# Side-chain replacements in a minibinder against pyridoxamine 5'-phosphate oxidase

The target was pyridoxamine 5'-phosphate oxidase.

Target sequence: MKNEKNISILKEMAEGVRTCMFTTFSAKDEFGSRPMGTAKIEDDGSIWFYTNEYSLKSKEISKDNNVLLAYSEPSKNTYLTVKGKAELVDDKVRKEAYFSPFIKAWFPDGIEDPRLILIKVTPEEAEYWDASSSKIVVLFSILKAVVTGDTPDMGKHDTLKF

Starting minibinder sequence: SIYRATVTIMPGAFAVVFFRADRDGDGKVSRREAERILRKALRKVGLEVKAIFVSRAKTAYGLVWFASVALKRPSSAKPEVVTVDVDADS

Folding the sequences together gives this model.
Amino acid sequence: MKNEKNISILKEMAEGVRTCMFTTFSAKDEFGSRPMGTAKIEDDGSIWFYTNEYSLKSKEISKDNNVLLAYSEPSKNTYLTVKGKAELVDDKVRKEAYFSPFIKAWFPDGIEDPRLILIKVTPEEAEYWDASSSKIVVLFSILKAVVTGDTPDMGKHDTLKF
Amino acid sequence: SIYRATVTIMPGAFAVVFFRADRDGDGKVSRREAERILRKALRKVGLEVKAIFVSRAKTAYGLVWFASVALKRPSSAKPEVVTVDVDADS
Repeated sequence: MKNEKNISILKEMAEGVRTCMFTTFSAKDEFGSRPMGTAKIEDDGSIWFYTNEYSLKSKEISKDNNVLLAYSEPSKNTYLTVKGKAELVDDKVRKEAYFSPFIKAWFPDGIEDPRLILIKVTPEEAEYWDASSSKIVVLFSILKAVVTGDTPDMGKHDTLKF
Repeated sequence: SIYRATVTIMPGAFAVVFFRADRDGDGKVSRREAERILRKALRKVGLEVKAIFVSRAKTAYGLVWFASVALKRPSSAKPEVVTVDVDADS
């Protein structure tokens, strides 16, 4: 697959961060942003969340499936944004498989809550800032530097493509 | 034109800022103009930019310009969302 390396990098970076800011878009020129706990990141690059089926964000996703995710882990100087497509998934097998003590803190009633469903986010683009290295051409330039031995210039910006 | 921008201030020295271009007038907003609007929004909330990464997304309701922003110093211990109005013509 042409994006397998980018998916592996995305998963490695995002697995170290538990909470992201999840942004949805609405028809009234409004943005909804709220913290959400990441339930699972699969090997195909999909990022999964639990949500209440009747929430405003679930309704917004049904009308406009574009989402932005922002992950920040200051202790690792890791800052990641992901643009992707969201879909609501009602899958009992996955709800059981992804459930964990971390998710129980967000949803104390557990998987027995009949309103509990999943959001699947399929990443399309990811942008990464590694503050520890001061590199802004992050993944493509970091990979390029490993191959060539050169460090990319400050001020450049690259994205992961999927 | 006046754009409503949303700034999400993340823990550490990081922010995400975005605004929606509409179909009637904002199809002419270039990447350079979008960066200027995004930087104006960041200034209005008092954030000092170290680096900015401008991107765009086509949505069901128009074009969204957004940026991942490295800040010169940490601004918040927890995520905060701030909305500001930006006059692109000032």

All structures and effects on binding described here were computed, and should be read as plausible predictions rather than measurements.

## Trial 1: Phe19Arg and Arg20Ala

Phe19Arg and Arg20Ala, in the binder's second strand, were predicted to render it far less potent at binding than the starting design. Binder Phe19 had only grazed target Phe31, while Arg20 had donated a hydrogen bond to the backbone of target Ser26, which an alanine side chain cannot do. The variant could not be placed reliably, leaving the cause uncertain. The starting sequence remained the working design.

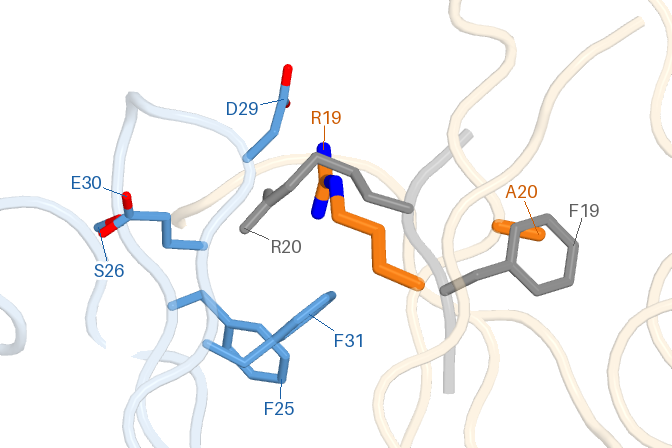
Arg20Ala and Phe19Arg laid onto the earlier pose near target Ser26 and Phe31, with old side chains gray, new ones orange and target residues blue. In every panel, a dashed line is a polar contact in that particular model; the text counts only contacts that most of the models share.

## Trial 2: Lys50Gln and Ala70Ser

Lys50Gln in the third strand and Ala70Ser in the fourth made predicted binding weaker. Binder Ala70 had rested against target Trp129, whereas Ser70, in a shifted pose, merely skimmed target Pro74 and Tyr79. Gln50 lost the lysine's faint contacts with target Trp129 and Ser134. A hydroxyl may have suited the tryptophan ring less well than a plain methyl group, although this was not tested alone. Neither replacement was kept.

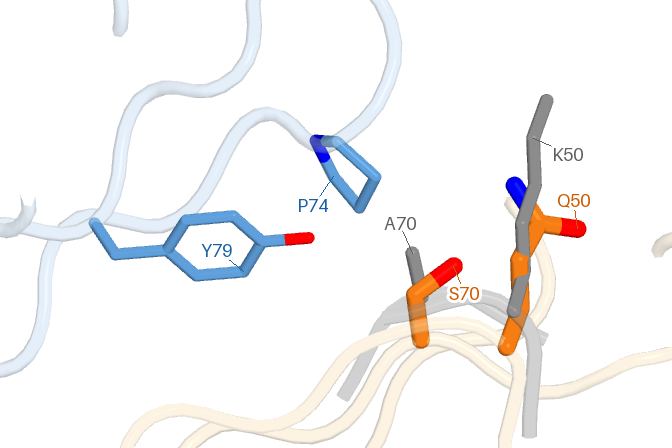
Ala70Ser and Lys50Gln with target Pro74 and Tyr79, the old binder laid onto the new pose.

## Trial 3: Ala57Ser and Phe66Ala

With Ala57Ser in the third strand and Phe66Ala in the fourth, the variant was expected to be a far poorer binder than the working design. Binder Ala57 had contacted target Lys83, and Phe66 had covered target Leu68. No dependable pose emerged; shrinking one nonpolar side chain and making another polar plausibly removed useful hydrophobic surface. Both replacements were discarded.

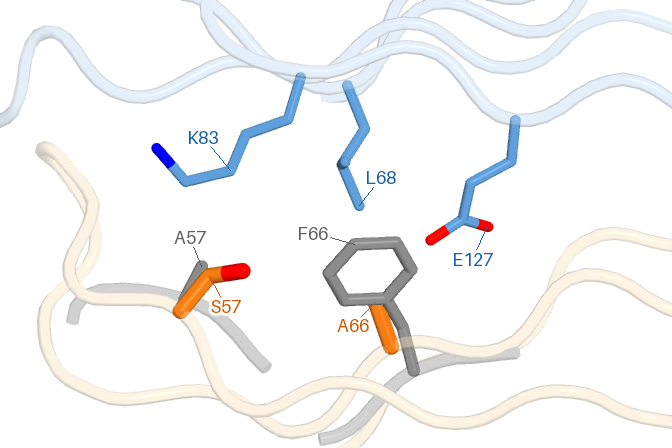
Phe66Ala and Ala57Ser laid onto the earlier pose, with target Leu68, Lys83 and Glu127.

## Trial 4: Phe53His and Ala57Met

Phe53His and Ala57Met, within the binder's third strand, strongly favored binding in the prediction. Binder Phe53 had lain against target Trp129 and Ile136; His53 kept the isoleucine contact and hydrogen-bonded to target Glu127. The longer Met57 reached target Phe25, Asn66 and Leu68 as well as Lys83. Elsewhere, binder Ala13 gained a backbone hydrogen bond to target Tyr79. A donor beside the carboxylate and fuller nonpolar packing could both have contributed, and the pair entered the working design.

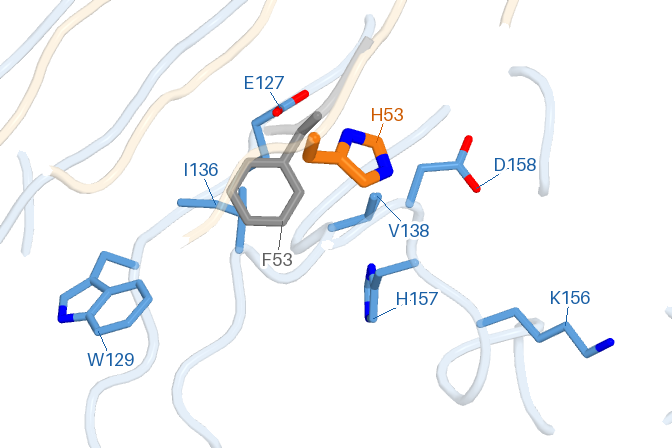
Phe53His among target residues including Glu127, Trp129 and Ile136.

## Trial 5: Thr6His and Phe18Ser

Thr6His in the first strand and Phe18Ser in the second were predicted to leave the binder much less potent than the working design. Binder Thr6 had touched target Phe31, and Phe18 had spanned target Thr23, Phe25 and Phe31. Neither new residue held a steady contact, and the binder adopted a different pose, suggesting that this aromatic patch needed nonpolar cover. The pair was dropped.

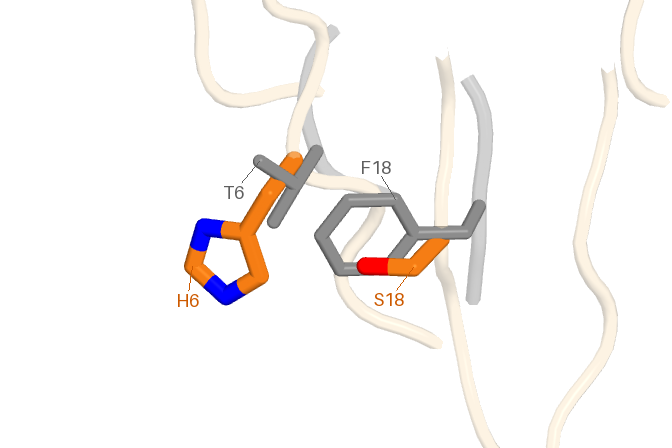
Phe18Ser and Thr6His, with the old binder laid onto the new pose and no target residue near enough to draw.

## Trial 6: His53Phe and Tyr61Lys

The reversion His53Phe and the loop replacement Tyr61Lys made modelled binding weaker. Binder Phe53 still met target Glu127 and Ile136 but could not hydrogen-bond to the glutamate. Lys61 only brushed the target loop where Tyr61 had leaned on Ser26 and Ala27. A new salt bridge between binder Arg20 and target Glu30 apparently did not compensate, and the working design was unchanged.

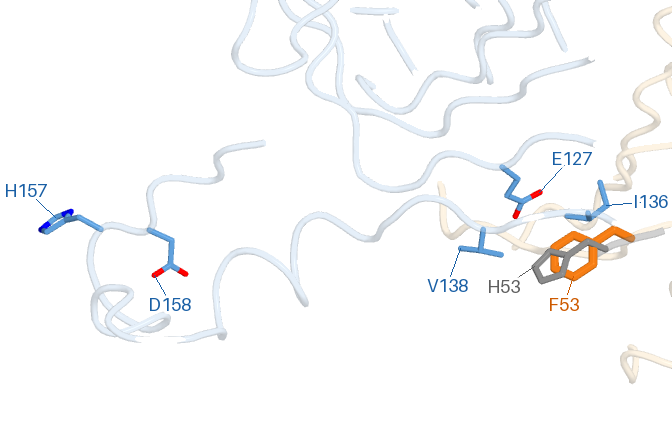
His53Phe beside target Glu127, Ile136 and Val138.

## Trial 7: Ala51Leu and His53Met

Ala51Leu and His53Met, both in the third strand, gave what was predicted to be a poorer binder. Binder Leu51 contacted target Trp129, as alanine had. Met53 stayed against target Glu127 and Ile136 without the histidine's hydrogen bond, and binder Ser55 lost its bond to target Glu125. Together with the preceding trial, this suggested a preference for a polar donor at position 53, though each test included another replacement. Neither change was retained.

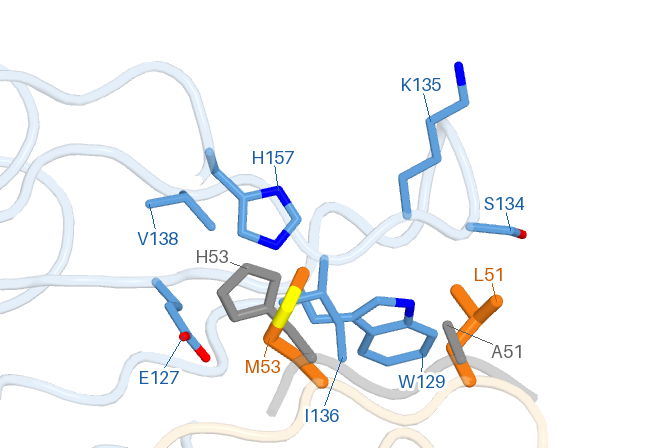
His53Met and Ala51Leu near target Glu127, Trp129 and Ile136.

## Trial 8: Lys50Asp and Tyr61Asn

Lys50Asp and Tyr61Asn had a roughly neutral influence on computed binding. Binder Asp50 retained little of the lysine's contact with target Trp129, while Asn61 remained against target Ala27 and hydrogen-bonded to the backbone of Ser26 and Ala27. An amide pairing with exposed backbone may have substituted for the tyrosine's packing, or opposing effects may have cancelled. The pair was not carried forward.

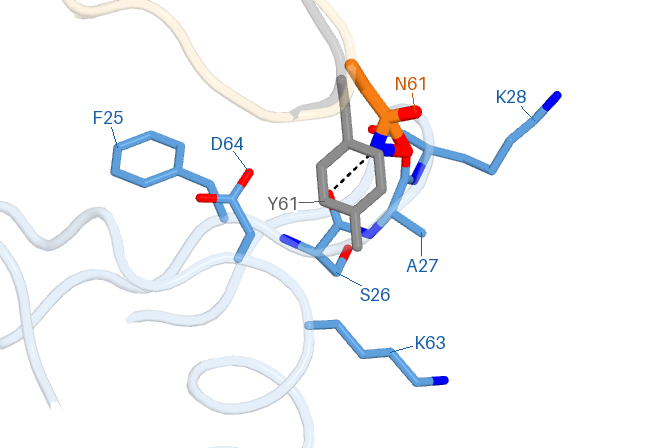
Tyr61Asn beside target Phe25, Ser26, Ala27 and Asp64.

## Trial 9: Ser55Lys and Thr59Lys

Ser55Lys in the third strand and Thr59Lys in the following loop were expected to render the binder far less potent. Binder Ser55 had hydrogen-bonded to target Glu125 and Glu127, and Thr59 had sat against target Asn66. Although lysine would complement the glutamates in charge, the variant had no reliable placement. The long side chains may have fitted poorly, but no new contacts were available to confirm this. Both were rejected.

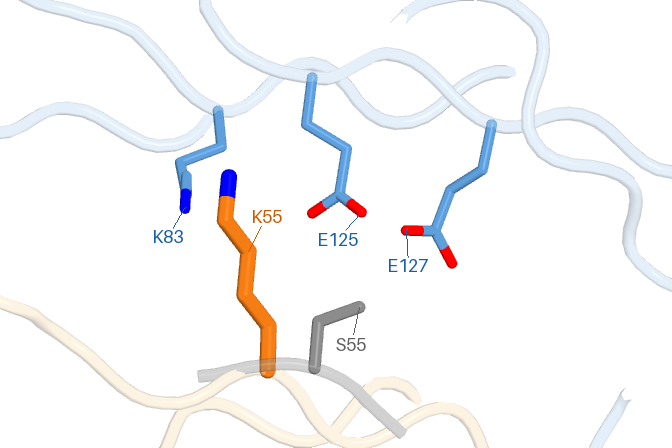
Ser55Lys laid onto the earlier pose, with target Lys83, Glu125 and Glu127.

## Trial 10: Lys58Thr and Thr59His

Lys58Thr and Thr59His, where the third strand entered the loop, made predicted binding much weaker. Binder Lys58 had formed a backbone hydrogen bond with target Asn66, which Thr58 scarcely reached. His59 added contacts with target Phe25 and Asp64, hydrogen-bonding to the latter, but binder Met57 lost target Leu68. Disturbed alignment of the strand may have outweighed the gains in the loop. The working design stayed as it was.

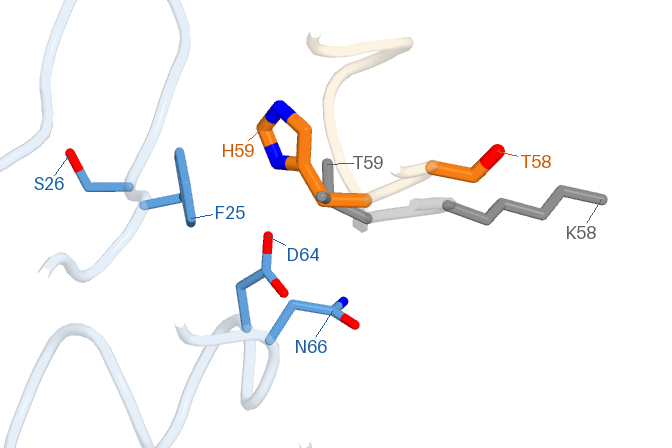
Thr59His and Lys58Thr with target Phe25, Ser26, Asp64 and Asn66.

## Trial 11: Lys50Met and Thr59Tyr

The variant carrying Lys50Met and Thr59Tyr was modelled as a poorer binder than the working design. Binder Met50 preserved the contact with target Trp129, whereas Tyr59 exchanged target Asn66 for Phe25 and Asp64. Nearby, binder Ala60 and Tyr61 lost contact with target Asp64 and Ser26, respectively, so the bulky ring may have unsettled its own loop. Neither replacement was adopted.

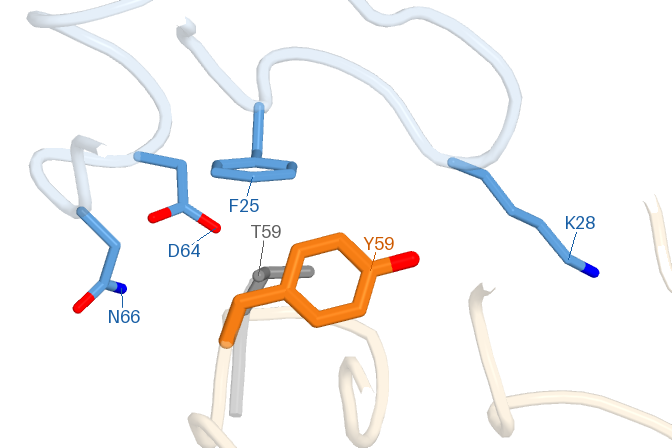
Thr59Tyr with target Phe25, Lys28, Asp64 and Asn66.

## Trial 12: Arg4Pro and Pro11Ala

Arg4Pro in the first strand and Pro11Ala in the next loop strongly disfavored predicted binding. Binder Ala11 kept the backbone hydrogen bond to target Ser72 but lost the proline's contact with target Pro74, and the pose shifted. Binder position 4 had no stable target contact before or after, although proline, lacking an amide hydrogen, could have disrupted the strand. The pair was set aside.

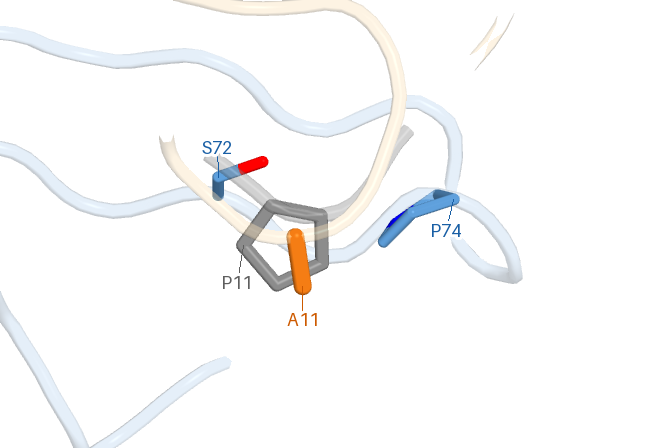
Pro11Ala beside target Ser72 and Pro74.

## Trial 13: Phe14Ala and Lys58Ser

Phe14Ala in the second strand, together with Lys58Ser, was predicted to make the binder far less potent. Binder Ala14 still touched target Tyr79, though with a much smaller side chain, and Ser58 lost the backbone hydrogen bond to target Asn66, as threonine had. The pose shifted, and binder His53 no longer bonded to target Glu127. Either replacement could have loosened the fit, and neither was kept.

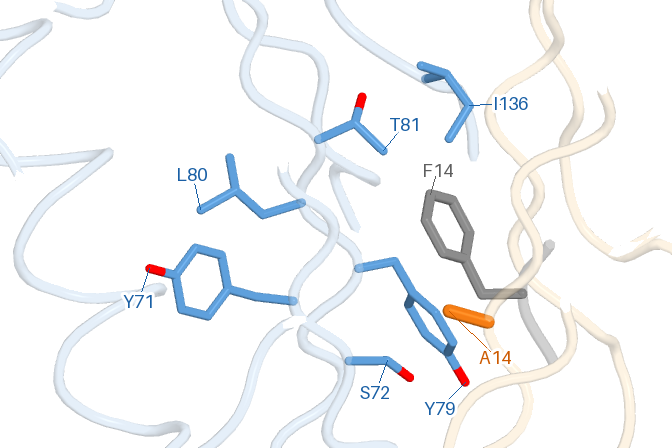
Phe14Ala near target Ser72, Tyr79 and Thr81.

## Trial 14: Phe18Met and His53Lys

Phe18Met and His53Lys made predicted binding stronger. Binder Lys53 formed a salt bridge with target Glu127 in place of the histidine's hydrogen bond, and extended past target Ile136 to Val138. Met18 retained target Thr23 and Phe31 but gave up Phe25, and binder Ser55 lost its bonds to target Glu125 and Glu127. Lysine's charged tip and aliphatic stem plausibly suited an acidic residue bordered by nonpolar ones, although its contribution was not isolated. Both replacements joined the working design.

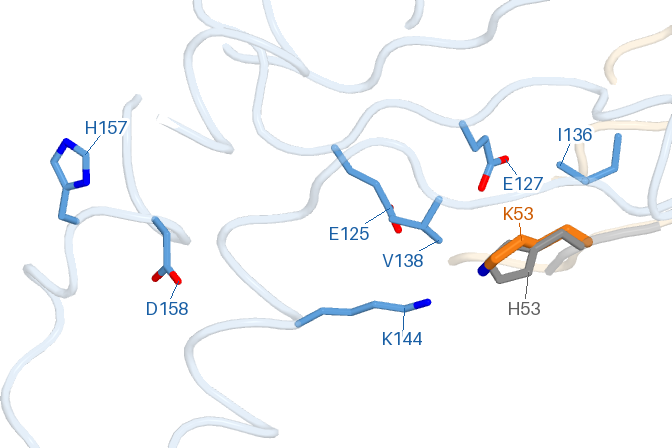
His53Lys among target Glu125, Glu127, Ile136 and Val138.

## Trial 15: Lys53His and Ala70Leu

Lys53His and Ala70Leu yielded what was expected to be a far poorer binder. In a different pose, binder His53 lay by target Phe31, Gly32 and Ser33, without the salt bridge to Glu127. Leu70 met target Phe31 and Phe162 instead of Trp129. Because histidine had been compatible with the earlier pose, crowding by leucine was a plausible but unproven cause. The working design was retained.

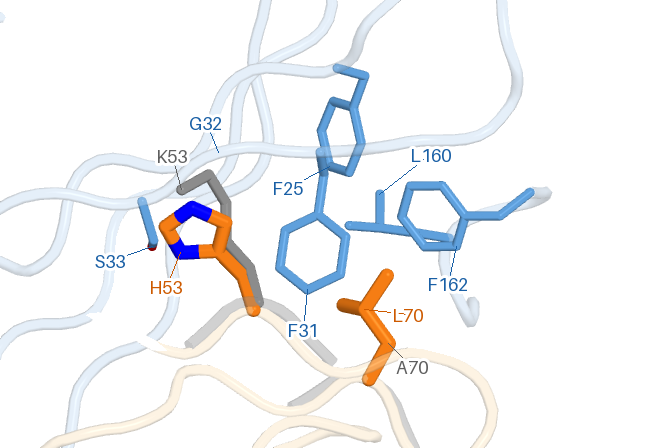
Lys53His and Ala70Leu near target Phe31, Gly32, Ser33 and Phe162, the old binder laid onto the new pose.

## Trial 16: Phe19Ile and Phe66Leu

Phe19Ile and Phe66Leu had an essentially neutral influence on modelled binding. Binder Ile19 remained at the fringe of target Phe31, and Leu66 preserved the contacts with target Leu68 and Lys83. Aliphatic side chains thus appeared able to stand in for the aromatic rings at both positions. The replacements were not carried forward.

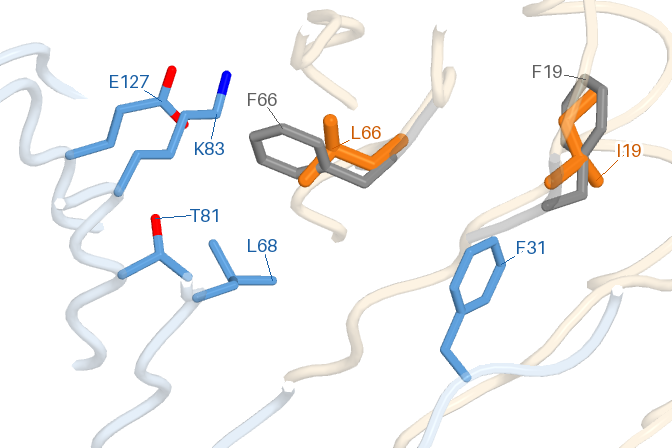
Phe66Leu and Phe19Ile with target Phe31, Leu68 and Lys83.

## Final design: Phe18Met, Phe53Lys and Ala57Met

The best design of the series came from trial 14. It had a confidently modelled interface and was predicted to bind far better than the starting design.

Final sequence: SIYRATVTIMPGAFAVVMFRADRDGDGKVSRREAERILRKALRKVGLEVKAIKVSRMKTAYGLVWFASVALKRPSSAKPEVVTVDVDADS

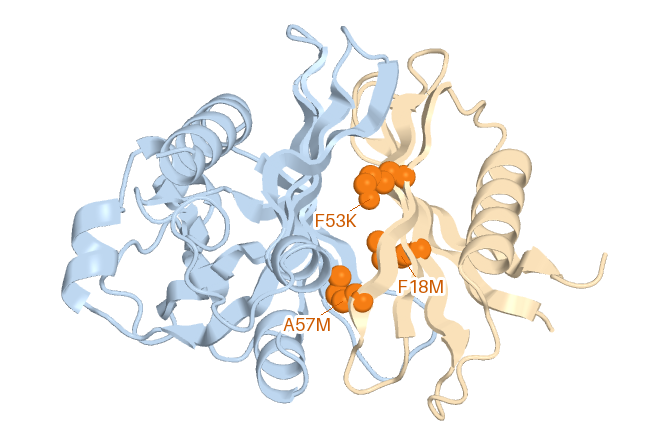
The whole final complex, with the target pale blue, the binder pale orange and side chains differing from the start shown as orange spheres.

## What the predictions favored

The predictions favored broad nonpolar contact from the binder's strands, supported by well-placed polar groups; because replacements came in pairs, preferences at single positions remained inferences. The best combination had lysine at binder position 53, against target Glu127, Ile136 and Val138, and methionine at 57, spanning target Phe25, Asn66, Leu68 and Lys83. Sizeable hydrophobic residues suited binder position 18 (methionine or phenylalanine), beside target Thr23 and Phe31, and position 66 (phenylalanine or leucine), over target Leu68.

Around this core, the favored designs kept binder Pro11 by target Pro74, Phe14 by target Tyr79 and Ala70 by target Trp129, along with the backbone bond from binder Lys58 to target Asn66. Tyrosine or asparagine appeared acceptable at binder position 61. The predictions disfavored variants that sharply shrank binder residues 14, 18 or 66, enlarged Ser55 or Thr59, put serine or threonine at 58, exchanged Ala70 for serine or leucine, introduced proline into the first strand, or left position 53 without a polar partner for target Glu127.